# Nanobody edits against a Phenylobacterium phage tail terminator protein

## The surface being covered

The nanobody lies across a patch built mostly from β-strands, with one helix and one loop contributing at its edges. The patch is mixed in character: a short hydrophobic stretch runs into acidic residues, with glutamines, a serine and an arginine close by. The target is a phage tail terminator protein from *Phenylobacterium* sp., a member of the family that caps the end of the phage tail tube. The binding effects described here, like the structures, come from computation rather than measurement and may be mistaken.

Target sequence: MNLLPLSPIVTRLKTPNLCPSFRLFGTAADLTAAAKARTPAKLAAYVVLLGAEGHDVREGSGPLRQDFDVQVSVLLRQVLSGLDGAAGLKQLETPAGEIRAALFGWQHPDADLRFTIASEGLEDFDPTTGVTLYRIDFQTRVRLMEPLT

Starting nanobody: QVQLVESGGGLVQAGDSLRLACAASGITFSNYNMGWFRQAPGKEREYIARILSGNGNTYYADSVKGRYTISRDNAKNTAYLQMNSLKPEDTANYYCAAAKKGNFMMREENVNYWGQGTQVTVSS

In silico complex, binder last:
């Protein structure tokens, strides 16, 4: 169904010693679902598909071909009671670096290009709960080919 | 107070070019993807182009692909739409749109701020 399956991204992030700061990795249907996910983990990451944009269809003597730019977000969700937003962001520097190192330049098995970073930054901070949400958005390209019969 | 102010609309002849500008204030411009929609009389507003804040990638609706170019100047907090080879069917009110970065697709429901529009009229 999805042009870019998300489970290989989660598997990559779970690779031993790649992202040691995290207690939980998952997927979510959208950024809101990721933000509201119930989790016992102090620090978790959720992979969310942000969308896909198709380029012109290429026709020739062979099967139809279309390339898609696809964006995926990794939402870092940190729960740290008693800290302000600046302290929360500082605590996320190492975990964010782990996500960047794991995925920047990494080749998803179903993608045509290695992941690059489209944007990143603070998504939200809730001082009443101590929850900090930081996101890193990645882009890749997926080629869709007309099935051969 | 957030404002998006379009300029550069007008009356032109088929085949002419026109450049629209959208000056933004009251936002951190680098946090927003910028786009253009248009609405012809009696029709629904349609998406025509967007430019992403982070990587600067541009995307176009099929109806304008190859004729329109979107750009942005973060130093001036301004997005531009260069429109070439204009046709009478391009006649519409053109709206600037800003949506928070990270929304890869730009749809009416996820646009945070709209301009008031600038009219483009293309005579035959």
């Amino acid at each position: 169904m999805n042009l870019l399956p998300l489970s290989p991204i989660v598997t990559r992030l779970k690779t031993p010693n790649l992202c040691p700061s995290f207690r939980l990795f998952g997927t979510a249907a959208d950024l809101t679902a990721a933000a509201k996910a119930r989790t016992p983990a102090k620090l978790a990451a959720y992979v969310v598909l942000l969308g896909a944009e198709g380029h012109d269809v290429r026709e020739g003597s062979g099967p139809l071909r279309q390339d898609f730019d696809v964006q995926v977000s990794v939402l870092l969700r940190q729960v740290l009671s008693g800290l302000d937003g600046a302290a929360g962001l500082k605590q996320l520097e190492t975990p964010a670096g782990e996500i960047r190192a794991a995925l920047f330049g990494w080749q998803h098995p179903d993608a045509d290009l290695r992941f690059t970073i489209a944007s990143e930054g603070l998504e939200d901070f809730d001082p009443t709960t101590g929850v900090t949400l930081y996101r890193i958005d990645f882009q890749t390209r997926v080629r869709l080919m007309e099935p051969l019969t | 107070q957030v404002q998006l102010v379009e300029s550069g609309g007008g009356l032109v002849q088929a085949g002419d070019s026109l450049r629209l500008a959208c000056a933004a204030s009251g936002i951190t411009f680098s946090n927003y993807n910028m786009g253009w929609f248009r609405q012809a009389p009696g029709k629904e507003r349609e998406y025509i182009a967007r430019i992403l804040s982070g990587n600067g990638n541009t995307y176009y609706a099929d109806s304008v692909k190859g004729r329109y170019t979107i750009s942005r100047d973060n130093a001036k907090n301004t997005a531009y739409l260069q429109m070439n080879s204009l046709k009478p069917e391009d006649t519409a009110n053109y709206y600037c749109a800003a949506a928070k970065k990270g929304n890869f697709m730009m749809r009416e429901e996820n646009v945070n701020y709209w301009g008031q529009g600038t009219q483009v009229t293309v005579s035959s």

Residues are numbered sequentially along each chain, so the nanobody positions do not follow an antibody numbering scheme.

In the starting model, two nanobody loops do most of the work. In CDR2, R50 forms a salt bridge with the target's E53. N55 pairs backbone to backbone with the target's A118, packs against that same residue and hydrogen-bonds to Q139. Y59 packs on E53 and D69 and hydrogen-bonds to D69 and Q139. In CDR3, F104 covers a run of target residues, L50, G51, A52 and E53, plus D69 and Q71, while the backbone of G102 hydrogen-bonds to R135. Framework residue K65 forms a salt bridge with the target's D56, and D62 sits near that same aspartate with a matching negative charge.

Each mutant below is built on the running best, which changes only when a mutant has higher predicted affinity.

## K100R

This mutant carries a single CDR3 substitution, K100->R, and its predicted affinity is about the same as that of the starting design, which stays the running best. K100 has no lasting contact with the target in the model, and neither does R100. The substitution also keeps the positive charge, so a near-neutral result is unsurprising.

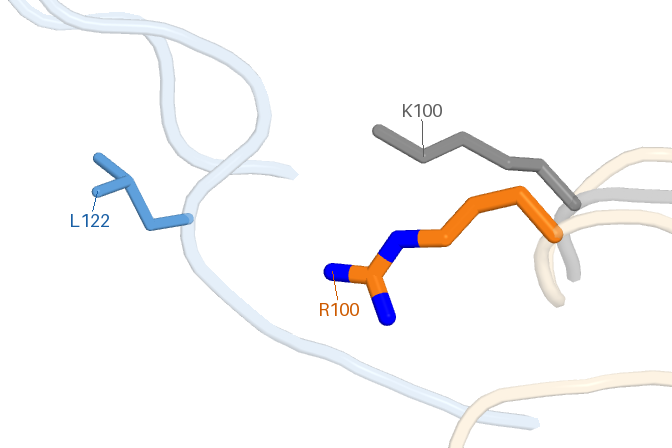
Close-up of K100->R, with the old side chain in gray, the new one in orange and the target's L122 in blue. The close-ups each come from a single predicted structure, whose polar contacts are dashed; some don't hold up in repeat predictions, and the text doesn't count them.

## L52G, G54R and F104Q

Three substitutions come together here: L52->G and G54->R in CDR2, and F104->Q in CDR3. Predicted affinity is lower, and the running best is kept. Before the change, L52 lightly contacts the target's Q71, G54 brushes A118 and S119, and F104 lies over the L50 to E53 stretch, D69 and Q71. The model gives no trustworthy placement for the mutant, so its new contacts cannot be read. Glutamine lacks the aromatic ring of F104, which may contribute, but the three effects cannot be separated.

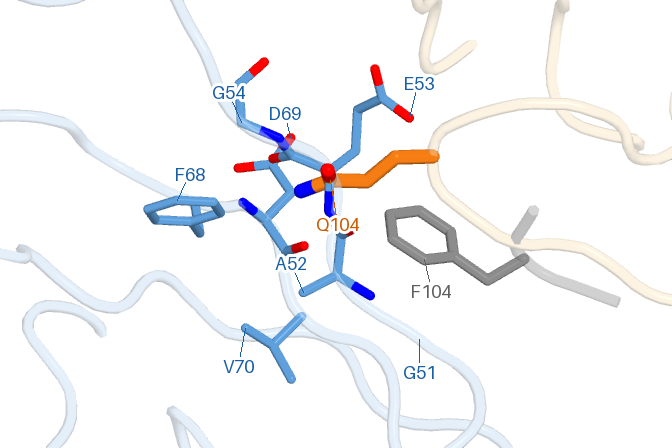
Close-up of F104->Q, laid onto the earlier design's pose, near the target's G51, A52, E53 and D69.

## N31T, K101S and M105P

This mutant combines N31->T in CDR1 with K101->S and M105->P in CDR3. Its predicted affinity is lower than that of the running best, which remains the starting design. N31 makes no lasting contact to begin with. K101 sits lightly against the target's S119 and E120, and M105 grazes L50, G51, A52 and E53. With no reliable pose for the mutant, the contacts cannot show which substitution is responsible, or whether all three are.

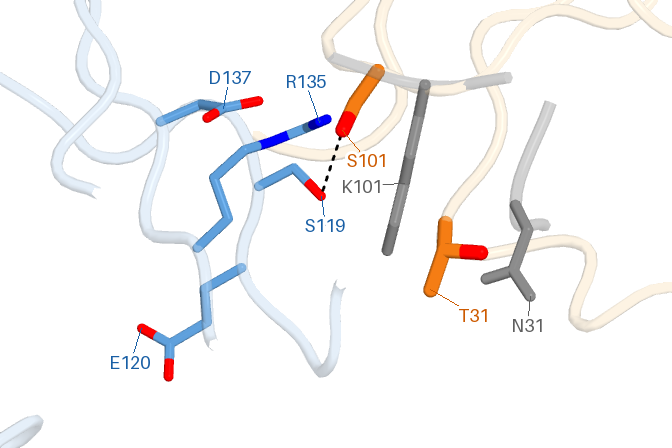
Close-up of K101->S and N31->T, with the target's S119, E120, R135 and D137.

## M105G

Here M105->G is made alone, and predicted affinity is again lower, leaving the running best in place. The methionine makes only light contact with the target's L50, G51, A52 and E53. Glycine has no side chain to offer that stretch, so a loss of nonpolar cover is a likely reason. The mutant's own position at the interface is not predicted with confidence.

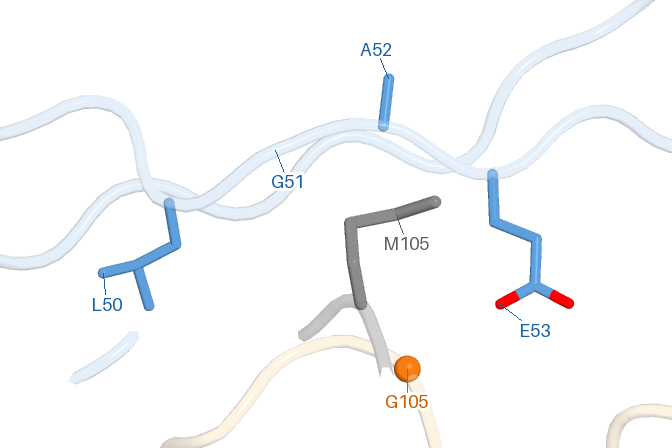
Close-up of M105->G beside the target's L50, G51, A52 and E53.

## R50Y

The substitution R50->Y in CDR2 gives a mutant with lower predicted affinity, so the running best does not change. R50 is the partner of the target's E53 in a salt bridge. Tyrosine is large and can still form hydrogen bonds, but it carries no positive charge to pair with the glutamate, which probably matters here. The model does not settle on a dependable pose for Y50.

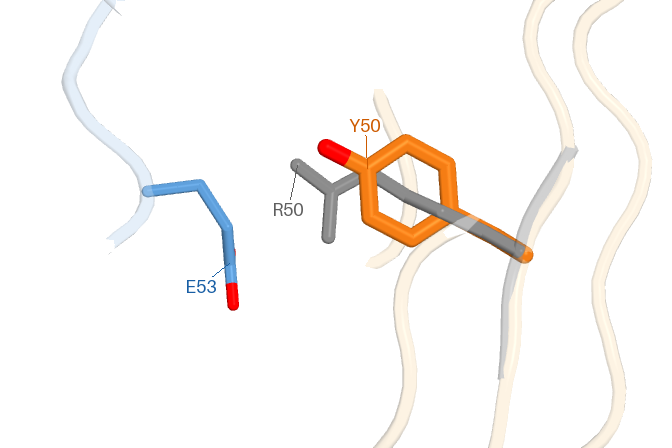
Close-up of R50->Y, laid onto the earlier design's pose, with the target's E53.

## N55M

With N55->M in CDR2, predicted affinity is lower and the starting design is still the running best. N55 is closely engaged: its backbone pairs with that of the target's A118, it packs on the same alanine, and it hydrogen-bonds to Q139. Methionine is bulkier and nonpolar, and so looks like a poor replacement beside a glutamine. Where M55 ends up is uncertain in the model.

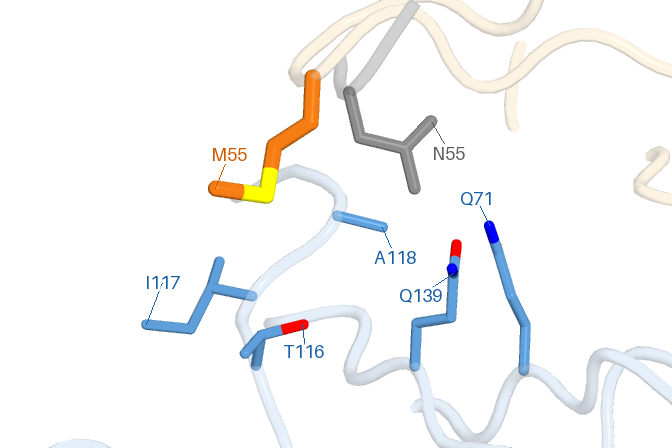
Close-up of N55->M near the target's Q71, A118 and Q139.

## F104K

F104->K, a lone CDR3 substitution, produces a mutant whose predicted affinity is lower; the running best stands. The phenylalanine covers the target's L50, G51, A52 and E53 and reaches D69 and Q71. Lysine could in principle be drawn to the acidic residues in that group, but it has no flat aromatic ring to spread over the rest, which may be why the exchange fails. No dependable pose is available to check this.

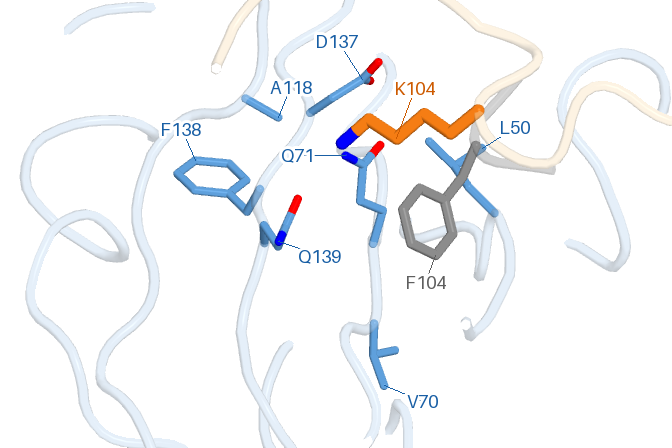
Close-up of F104->K, laid onto the earlier design's pose, with the target's L50, Q71, A118 and Q139.

## S53A, K100R and R107K

Three substitutions are made at once, S53->A in CDR2 with K100->R and R107->K in CDR3. Predicted affinity is higher, and this mutant becomes the running best. The contacts explain little of it. Positions 53 and 107 have no lasting contact before or after, R100 now comes lightly against the target's E123, and the backbone hydrogen bond from G102 to R135 disappears. K100->R alone leaves the starting design about where it was, so the gain seems to need one or both of the other substitutions, though which one is unresolved.

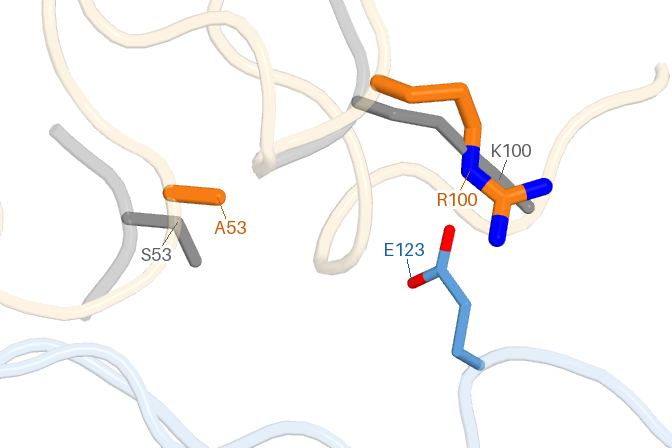
Close-up of K100->R and S53->A, with the target's E123.

## N55R

On the new running best, N55->R gives a mutant with far lower predicted affinity, and it is not carried forward. N55 still has its backbone pairing and packing with the target's A118 and its hydrogen bond to Q139. Arginine is polar, as asparagine is, but much longer and charged, and that extra size may not fit so close to A118. The mutant has no well-defined pose.

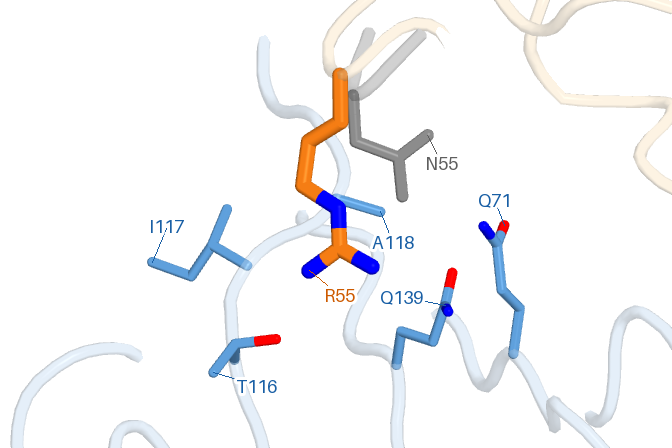
Close-up of N55->R, laid onto the earlier design's pose, with the target's Q71, A118 and Q139.

## N55W

The same position now receives a large aromatic residue, N55->W. Predicted affinity is far lower than that of the running best, which is retained. The contacts at stake are again those with the target's A118 and Q139. Bulk is again a reasonable suspect, since tryptophan is far larger than asparagine, but the uncertain placement of W55 leaves this as inference.

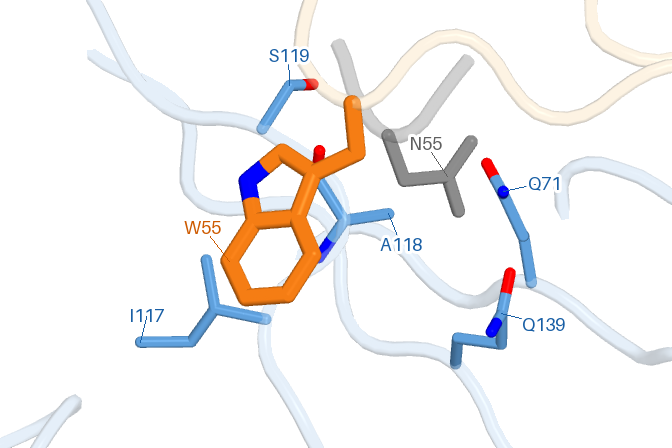
Close-up of N55->W with the target's Q71, A118, S119 and Q139.

## M106F

M106->F is a single CDR3 substitution. The mutant has higher predicted affinity and takes over as the running best. Neither M106 nor F106 has a lasting contact with the target, so the contacts do not explain the gain. An indirect effect within the nanobody is possible, but nothing in the interface shows one.

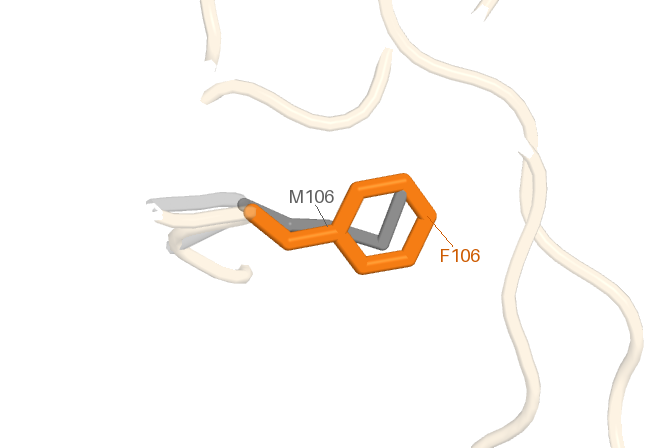
Close-up of M106->F, where no target residue lies close enough to be drawn.

## N55Y, G102R and F104L

This mutant joins N55->Y in CDR2 to G102->R and F104->L in CDR3, and its predicted affinity is far lower; the running best is unchanged. N55 and F104 hold the contacts already described, and G102 sits lightly against the target's L31, L50 and R135. All three substitutions alter residues at the interface, and leucine keeps F104's nonpolar character but not its ring. The pose is unreliable, and the loss cannot be assigned to any one of them.

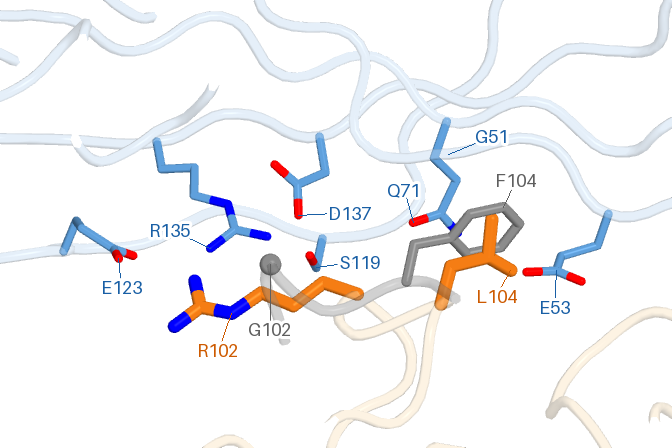
Close-up of F104->L and G102->R, with the target's G51, E53, Q71 and R135.

## G102L

G102->L is made by itself, and predicted affinity is far lower than for the running best, which stays. The glycine rests lightly near the target's L31, L50 and R135. Leucine is nonpolar and might be expected to suit the two leucines, yet there may be no room for a side chain here. The model offers no firm pose for L102.

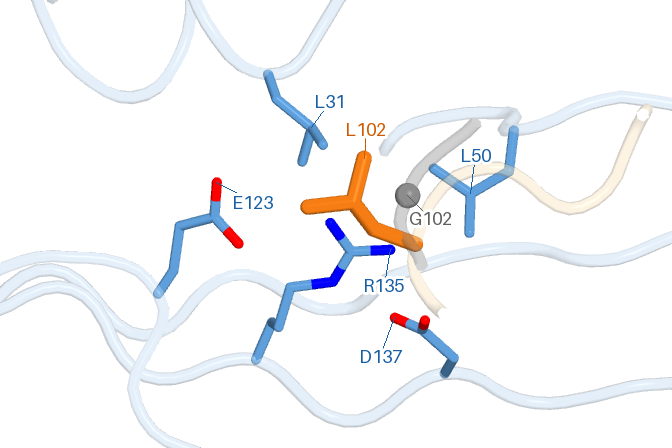
Close-up of G102->L, with the target's L31, L50, E123 and R135.

## K101S

K101->S, now without companions, yields higher predicted affinity, and the mutant becomes the running best. K101 packs on the target's S119, while S101 hydrogen-bonds to both S119 and R135. A small polar residue may suit this spot better than a positively charged one near an arginine. The same substitution appears in the earlier mutant with N31->T and M105->P, which loses predicted affinity, so its benefit may depend on its companions or on the background.

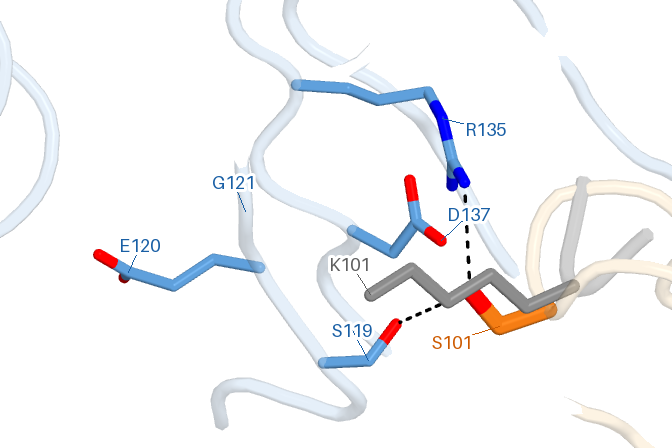
Close-up of K101->S with the target's S119, E120 and R135.

## L52F

L52->F, in CDR2, leaves predicted affinity far lower, and the running best holds. L52 only lightly contacts the target's Q71 and Q139, so the lost contacts alone do not account for so large a drop. Phenylalanine is bulkier than leucine and may crowd the neighboring contacts, but its modelled position is not reliable enough to tell.

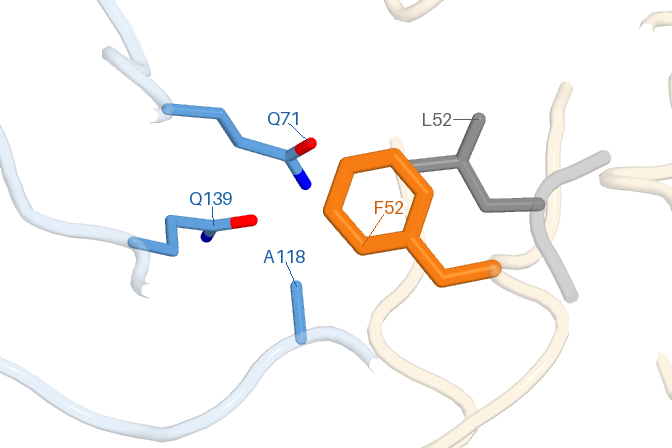
Close-up of L52->F with the target's Q71, A118 and Q139.

## The overall best design

The best design is the K101->S mutant, which carries S53->A, K100->R, K101->S, M106->F and R107->K relative to the start. Its predicted affinity is far higher than the starting design's, and its interface is modelled with moderate confidence.

Final nanobody: QVQLVESGGGLVQAGDSLRLACAASGITFSNYNMGWFRQAPGKEREYIARILAGNGNTYYADSVKGRYTISRDNAKNTAYLQMNSLKPEDTANYYCAAARSGNFMFKEENVNYWGQGTQVTVSS

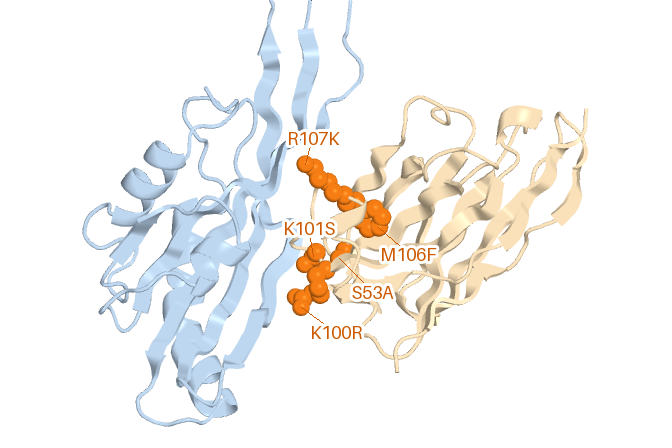
The whole final complex, with the target in pale blue, the nanobody in pale orange and the side chains that differ from the start as orange spheres.

## What this target wants from a binder

The predictions favor keeping the CDR2 and CDR3 anchors and adjusting the residues around them. At position 50, a positive charge facing the target's E53 is favored, since tyrosine there lowers predicted affinity. Position 55 favors asparagine beside A118 and Q139: methionine, arginine and tryptophan each do worse alone, and tyrosine does worse in company, so larger side chains are best avoided.

Position 104 calls for an aromatic residue over L50 to E53, D69 and Q71. Lysine fails there alone; glutamine and leucine fail only alongside other changes, so the case against them is weaker. Next to it, M105 packs on G51 and A52 in the final model, and a nonpolar side chain looks worth keeping, as glycine does worse alone and proline does worse in a combination. G102 is best left as glycine, given the large loss with leucine and the similar result for a combination containing arginine.

At position 101, a small polar residue that can reach S119 and R135 is favored in the later background. R100 forms a salt bridge with the target's E123 in the final model, although it also lies near R135, and arginine there gives no gain by itself at the start. Leucine is the safer choice at position 52, where phenylalanine does much worse.

Y59 and K65 also hold contacts in the final model, with E53 and D69 and with D56 respectively, but neither is varied, so their importance is untested. The same is true of D62, whose negative charge near D56 looks unfavorable. Finally, M106->F and the combination containing S53->A and R107->K show that predicted gains can come from positions without lasting target contacts, for reasons the interface does not reveal.